Side-chain replacements in a nanobody against a SirA-like protein

The target is a bacterial SirA-like domain-containing protein.

Target sequence: MHDASTPVQNLAPDEVFDVRGETCPFPAMYSQRKLKKLPAGRVIEILIDHPPAAEETVPGICAEKNWPYHSVKEDGYWRIKVFKTHP

Starting nanobody, numbered sequentially rather than by an antibody scheme: EVQLVESGGGLVQAGDSLRLSCTASGRTLSDGNMAWFRQAPGKEREFVSVIQLFFGRTDYADSVRGRFSISADSAKNTVYLQMNSLKPEDTAVYYCAVSSTIFSGGVRDPEKYDHWGQGTQVTVSS

Computed backbone of the complex, before any changes:
């Protein structure tokens, strides 16, 4: 069980979800579907190499739902950790 | 901890069919990529087939395409490999493999899979 007071960047992920290499619109679609299916209380790390999905779709879902997230831009992709605190 | 148990191997004649099963225990892998690899005597381990449950995709090595069919039963945490029109060159130990990462690409690379079964022997005599 993850501690809600710990910053999300410091939480160990329960799962890794890698959609690098996919073309539009699949990175956004797959990320949205995965986040919907992910059980509450879980931390997921999403690897995406398409800017709209990484910069808009995933952060937008998290902001709308008030799920903590932390995005790191790597060389050629984003690593986004999401704490799904509630449904 | 994920553990994998393969079954269904045996000795058959060329042209026969076999159905391999691989049952996962531990954490459920309903979204995961589940693959079959094989290793013939004196050869490198090679990709046979994969089912990518989250992505709804399957893939097959060219040498088995049209003869082998991969499927899964998520309720039983089991993946199957239906092997039809078996040939002597299909003789190998068949391994089930899964990954803790759900990945869309690179599915044929054995290094993508971090959990492996012990293998089941398939022998096809001419």
């Amino acid at each position: 069980m993850h501690d809600a007071s710990t910053p999300v960047q410091n939480l160990a992920p329960d799962e890794v979800f890698d959609v690098r290499g996919e073309t539009c619109p699949f990175p956004a679609m797959y990320s949205q579907r995965k986040l919907k299916k992910l059980p509450a209380g879980r931390v997921i790390e999403i690897l995406i190499d398409h800017p709209p999905a990484a910069e808009e779709t995933v952060p937008g879902i998290c902001a709308e739902k008030n799920w903590p997230y932390h995005s790191v831009k790597e060389d050629g992709y984003w690593r986004i950790k999401v704490f799904k605190t509630h449904p | 901890e994920v553990q994998l148990v393969e079954s269904g191997g045996g000795l058959v004649q060329a042209g026969d069919s076999l159905r391999l099963s691989c049952t996962a225990s531990g954490r459920t892998l309903s979204d995961g990529n589940m693959a079959w690899f094989r290793q013939a005597p004196g050869k490198e381990r090679e990709f046979v087939s994969v089912i990518q449950l989250f992505f709804g995709r399957t893939d097959y090595a060219d040498s088995v395409r049209g003869r082998f069919s991969i499927s899964a039963d998520s309720a039983k945490n089991t993946v199957y490999l239906q092997m039809n029109s078996l040939k002597p060159e299909d003789t190998a130990v068949y391994y089930c493999a899964v990954s803790s990462t759900i990945f869309s690409g690179g599915v044929r690379d054995p290094e993508k899979y971090d959990h492996w079964g012990q293998g089941t022997q398939v022998t096809v005599s001419s």

All structures and binding effects described here are predictions; none are measured.

The binder's CDR2 residue F55 rests against target F17, V19 and Y30, while binder R57 forms a salt bridge with target E22 and a hydrogen bond with Y30. Do F55W and R57K together weaken the interaction? Yes, the predicted interaction is far weaker. The variant cannot be placed reliably on the target, so there are no contacts to explain the loss, and this round cannot divide the blame.

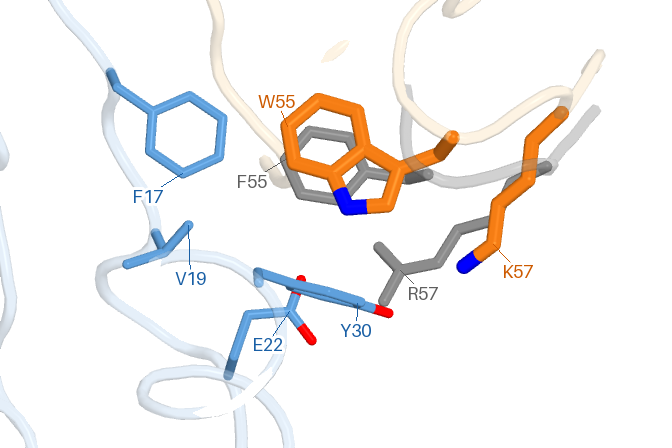
Binder replacements F55W and R57K, with old side chains gray, new ones orange, and target F17, V19, E22 and Y30 blue. These views use one predicted model apiece and draw its polar contacts as dashes; a bond that most other predictions lack is treated as absent in the text.

In CDR1, binder D31 forms salt bridges with target K34 and K37. In CDR3, I102 touches target F17 and makes backbone hydrogen bonds with V16 and D18. Is the binder improved by D31Y with I102L? It appears not; predicted binding worsens. L102 keeps the isoleucine's contacts and binder S104 gains one with target V19, but Y31 finds no stable partner. The lost salt bridges are the likelier cause, though neither replacement is tested alone.

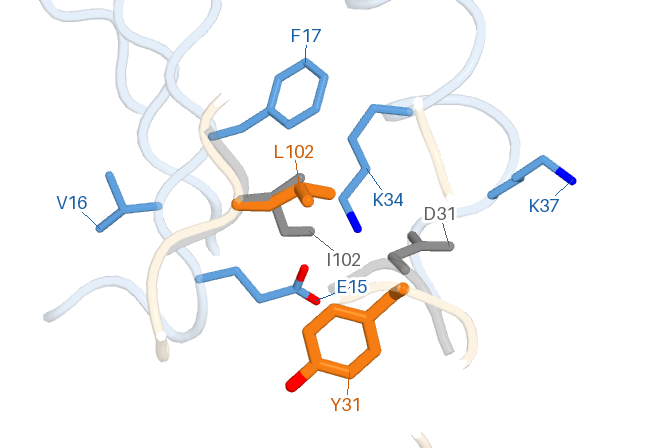
Binder I102L and D31Y with target E15, V16, F17, K34 and K37.

Would you expect F55I, which removes the ring lying against target F17, V19 and Y30, to loosen the binder's hold? Yes, the modelled hold loosens greatly. Of those partners I55 reaches only Y30, and a new hydrogen bond from the backbone of binder F54 to target R33 does not compensate. A shorter, branched side chain probably cannot span this hydrophobic patch.

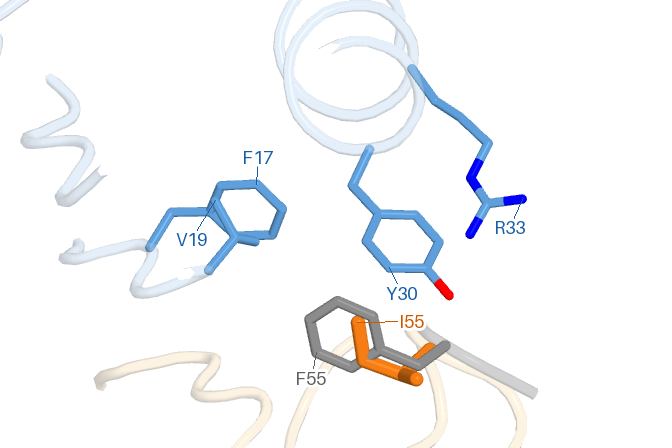
Binder F55I with target F17, V19, Y30 and R33.

What does F55W alone, offering those same three target residues a larger ring, do to affinity? It reduces the predicted affinity. W55 keeps target F17 and Y30 but misses V19. Binder F54 also loses target Y30, and binder R57 loses its salt bridge to E22, suggesting that the extra bulk disturbs its neighbours.

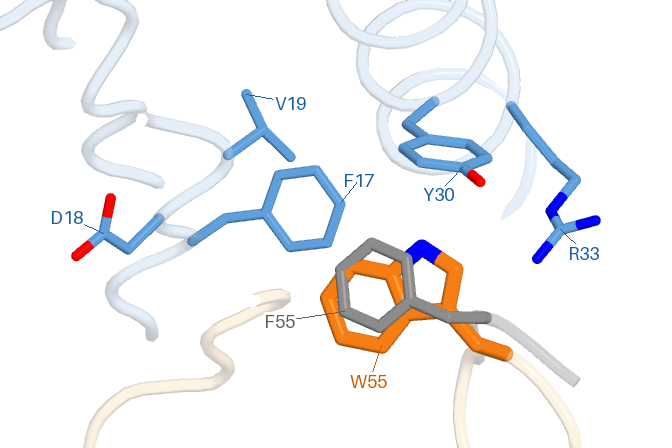
Binder F55W with target F17, D18, V19, Y30 and R33.

Binder R57 bonds to target E22 and Y30, while F103 in CDR3 only grazes target D18. Which binds more strongly, a variant with R57Y and F103H or the parent sequence, still the starting design? The parent sequence, by a wide predicted margin. No dependable bound arrangement emerges for the variant. Losing the arginine's charge may matter, but its effect cannot be separated from that of F103H.

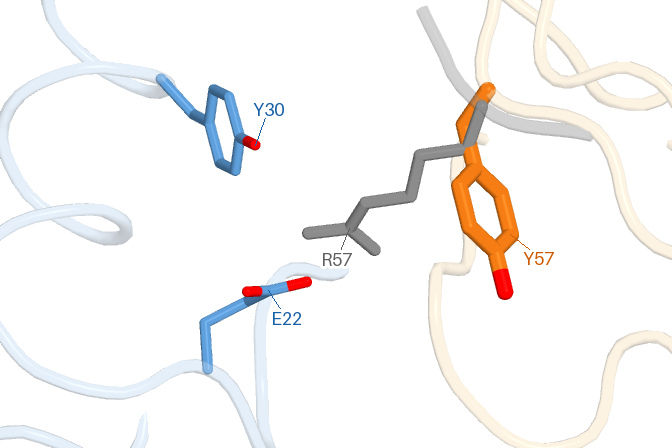
Binder R57Y, laid onto the earlier design's pose, with target E22 and Y30.

Binder T101 in CDR3 sits against V16, on a target strand. With T101V, is binding tightened or loosened? Tightened, according to the prediction, and V101 enters the parent sequence. It still touches V16, while binder D31 now lies near the like-charged target E15. Valine has threonine's shape with a methyl in place of the hydroxyl, which probably suits its nonpolar neighbour better.

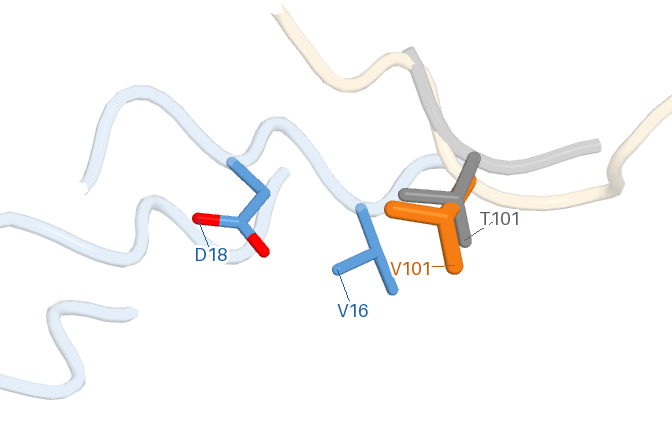
Binder T101V with target V16 and D18.

Binder G105, also in CDR3, makes no lasting contact with the target. Does G105R weaken the interaction? No, the computed interaction tightens, and the replacement is kept. R105 lies along target loop residues G21 and E22 and forms a salt bridge with E22, while binder F103 settles against target D18. Both the added contact surface and the complementary charge plausibly help.

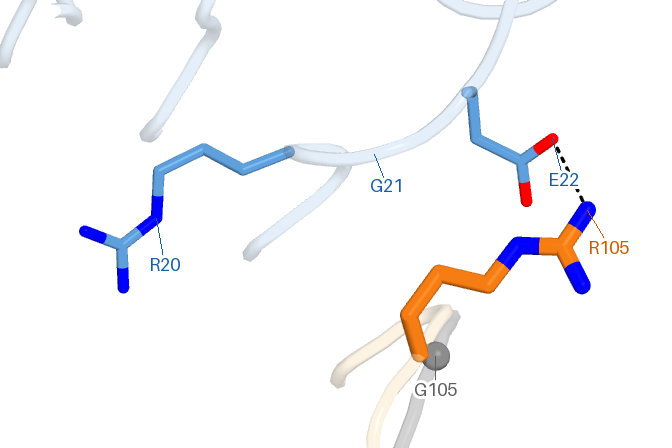
Binder G105R with target R20, G21 and E22.

Is the binder improved by R105F, which exchanges that arginine at target G21 and E22 for an aromatic ring? It appears not; modelled binding worsens. F105 touches both residues but cannot form the salt bridge, which suggests that covering this loop is only part of the arginine's contribution.

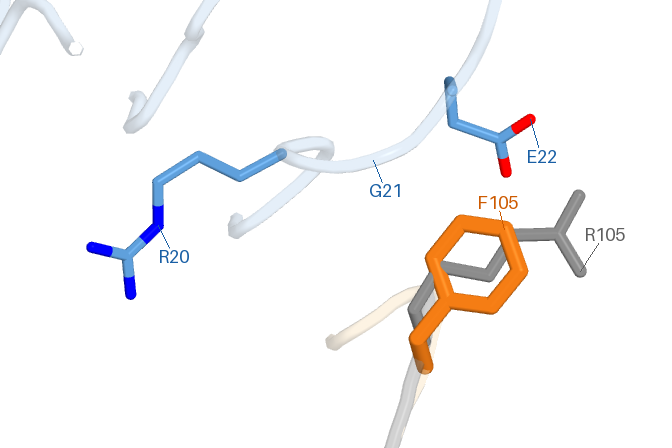
Binder R105F with target R20, G21 and E22.

Binder S100 in CDR3 just brushes target V16. Would you expect S100A to loosen the hold? No, the predicted hold is about the same, and the parent sequence keeps serine. A100 is just as peripheral, so the hydroxyl seems to matter little. Binder F103 loses its close contact with target D18 at no evident cost.

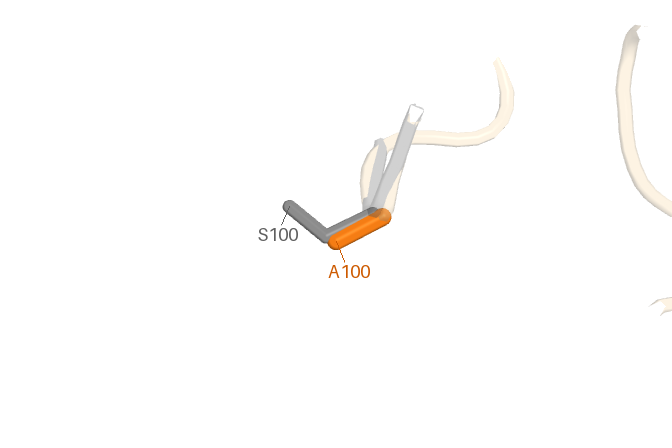
Binder S100A, with no target residue near enough to draw.

What happens to affinity with R105E, which reverses the charge of the binder residue touching target G21 and paired with E22? Predicted affinity falls sharply. E105 still touches G21 but places a negative charge beside E22, probably turning attraction into repulsion. A new hydrogen bond from binder S104 to the backbone of target R20 does not make up for it.

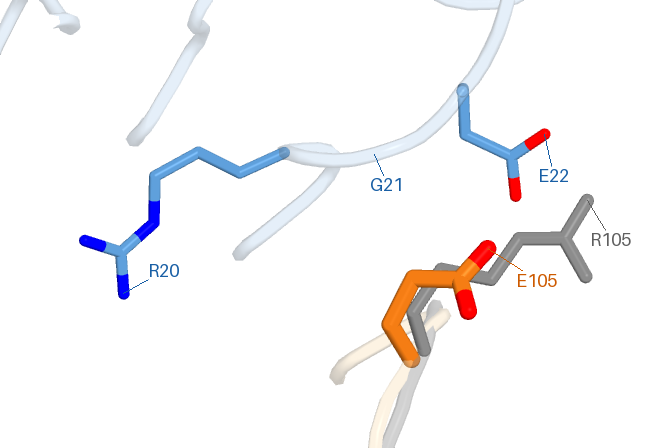
Binder R105E with target R20, G21 and E22.

Binder D31 pairs with the helical target residues K34 and K37, and binder S100 skims target V16. Ranking D31L plus S100G against the parent sequence, which binds more strongly? The parent sequence is predicted to be far stronger. L31 hardly reaches K34 and both salt bridges are gone, while G100 still skims V16. Lost charge pairing is a likely cause, and glycine may also make CDR3 more flexible, but their shares are unknown.

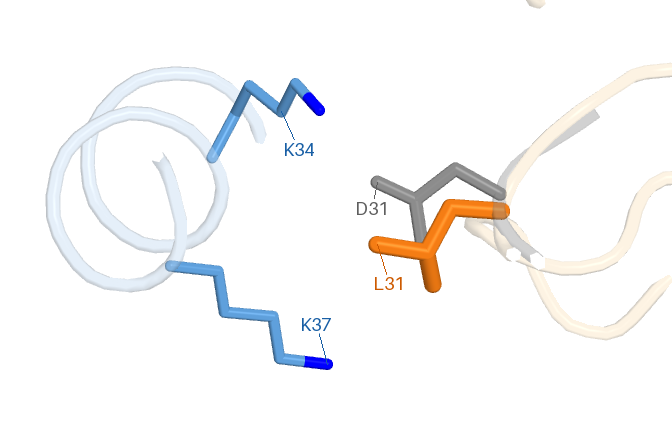
Binder D31L with target K34 and K37.

D31S puts a small, neutral, polar residue in place of the binder aspartate that pairs with those lysines and lies near target E15. Is binding tightened or loosened? Loosened, by the look of the model. S31 retains only a glancing contact with target K34, so polarity without charge is apparently not enough.

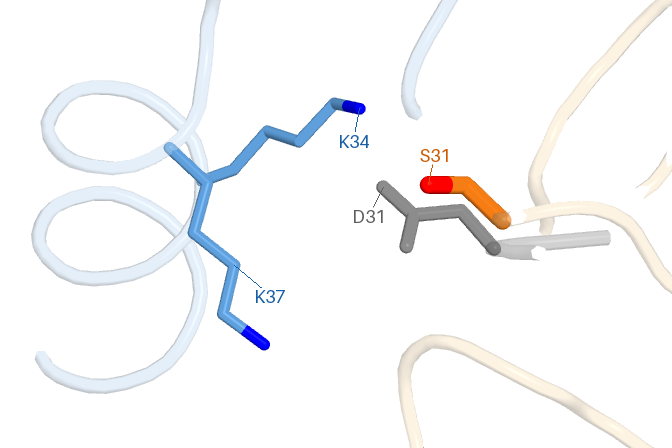
Binder D31S with target K34 and K37.

Binder F103 leans on target D18, and binder R105 covers target G21 and E22, forming a salt bridge with the latter. Do F103Y and R105K weaken the interaction? No, it is predicted to tighten, and both join the parent sequence. Y103 stays against D18, and K105 stays against G21 and E22, keeping the positive charge but not the salt bridge. The contacts do not explain the gain, and neither replacement can be credited alone.

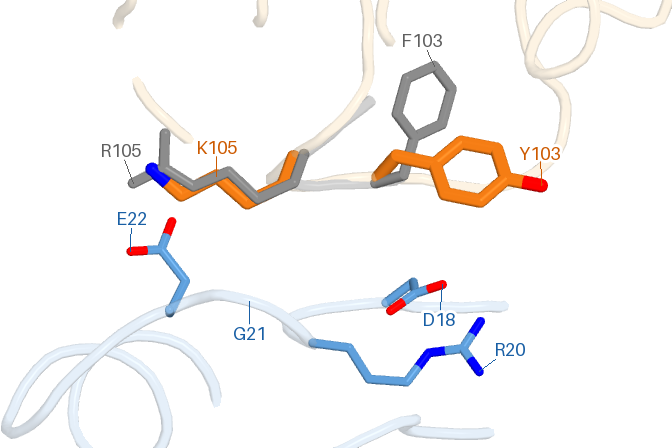
Binder R105K and F103Y with target D18, R20, G21 and E22.

Binder D31 has a like-charged neighbour in target E15 and oppositely charged partners in K34 and K37. Is the binder improved by D31K? It appears not; computed binding worsens. K31 makes only faint contact with K34, and binder F54 loses a contact with target K37. Pairing with the lysines seems to outweigh any repulsion from E15.

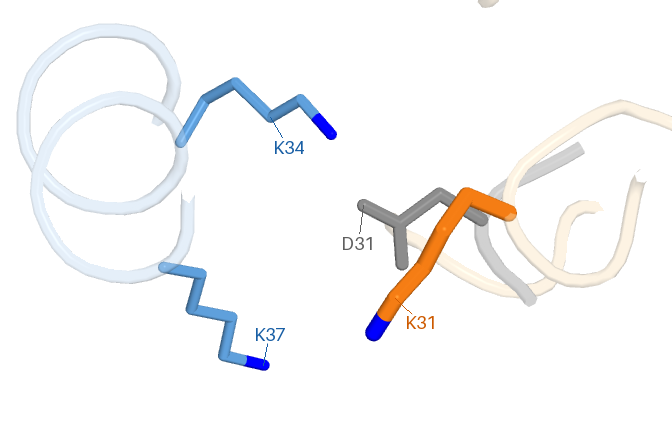
Binder D31K with target K34 and K37.

Would you expect F55V, which shrinks the binder side chain covering target F17, V19 and Y30, to loosen the hold? Yes, the predicted hold loosens. Like isoleucine, valine keeps only Y30, again suggesting that this position needs reach and shape as well as hydrophobicity.

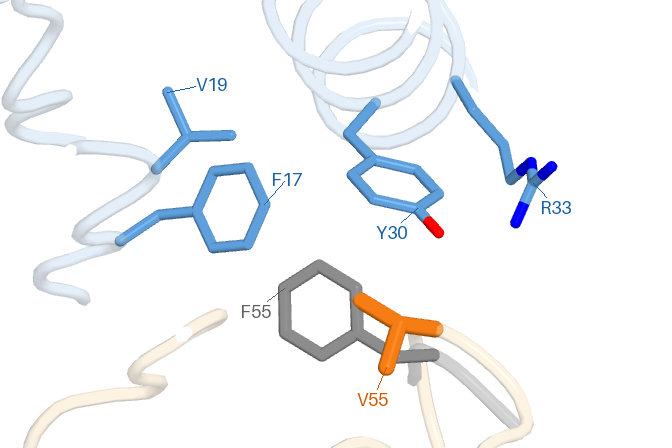
Binder F55V with target F17, V19, Y30 and R33.

Binder F54 in CDR2 nestles among target F17, Y30, R33, K34 and K37, and binder R57 bonds to target E22 and Y30. What do F54H and R57E do to affinity? They greatly reduce it in the prediction. H54 keeps only F17 and K34, and E57 has no steady partner. Binder D31 also loses its salt bridge to target K37, and binder F55 slips off target V19. A smaller, more polar ring and an acid facing E22 could each contribute.

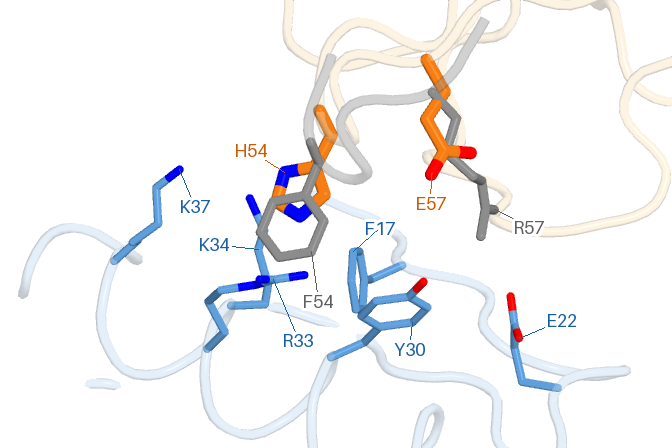
Binder F54H and R57E with target F17, E22, Y30, R33, K34 and K37.

The best design overall carries T101V, F103Y and G105K, with the lysine reached by way of arginine. It is predicted to bind far better than the starting nanobody, and its interface is modelled with confidence.

Its sequence: EVQLVESGGGLVQAGDSLRLSCTASGRTLSDGNMAWFRQAPGKEREFVSVIQLFFGRTDYADSVRGRFSISADSAKNTVYLQMNSLKPEDTAVYYCAVSSVIYSKGVRDPEKYDHWGQGTQVTVSS

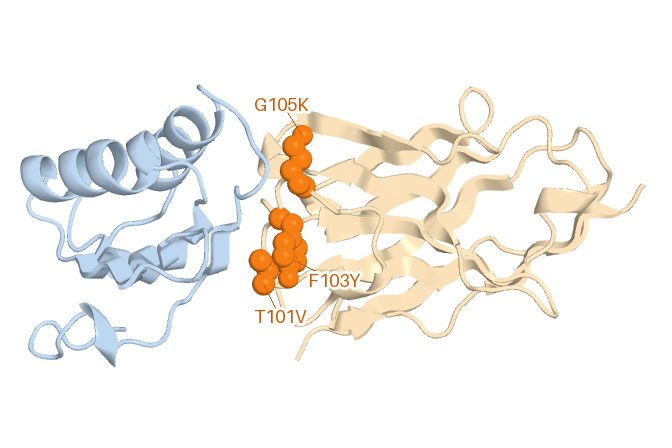
The whole final complex, with the target pale blue, the binder pale orange and side chains that differ from the start as orange spheres.

So what does this target want from a binder? In CDR2, the predictions favor phenylalanine at 55, covering target F17, V19 and Y30. They also favor keeping binder F54 against target F17 and the helical face, and binder R57 beside target E22 and Y30, although these two are changed only alongside other replacements. In CDR1, they favor aspartate at 31, facing target K34 and K37.

In CDR3, binder I102 and S104 pair through their backbones with the target strand at V16 and D18. Around that anchor, the predictions favor nonpolar valine at 101 and a long, positively charged side chain at 105 near target E22, with lysine there and tyrosine at 103 the best combination tried. Position 100 tolerates alanine without gain. The predictions argue against removing or reversing the charge at 31, using tryptophan or a short branched side chain at 55, and giving up the positive charge at 105, above all for a negative one.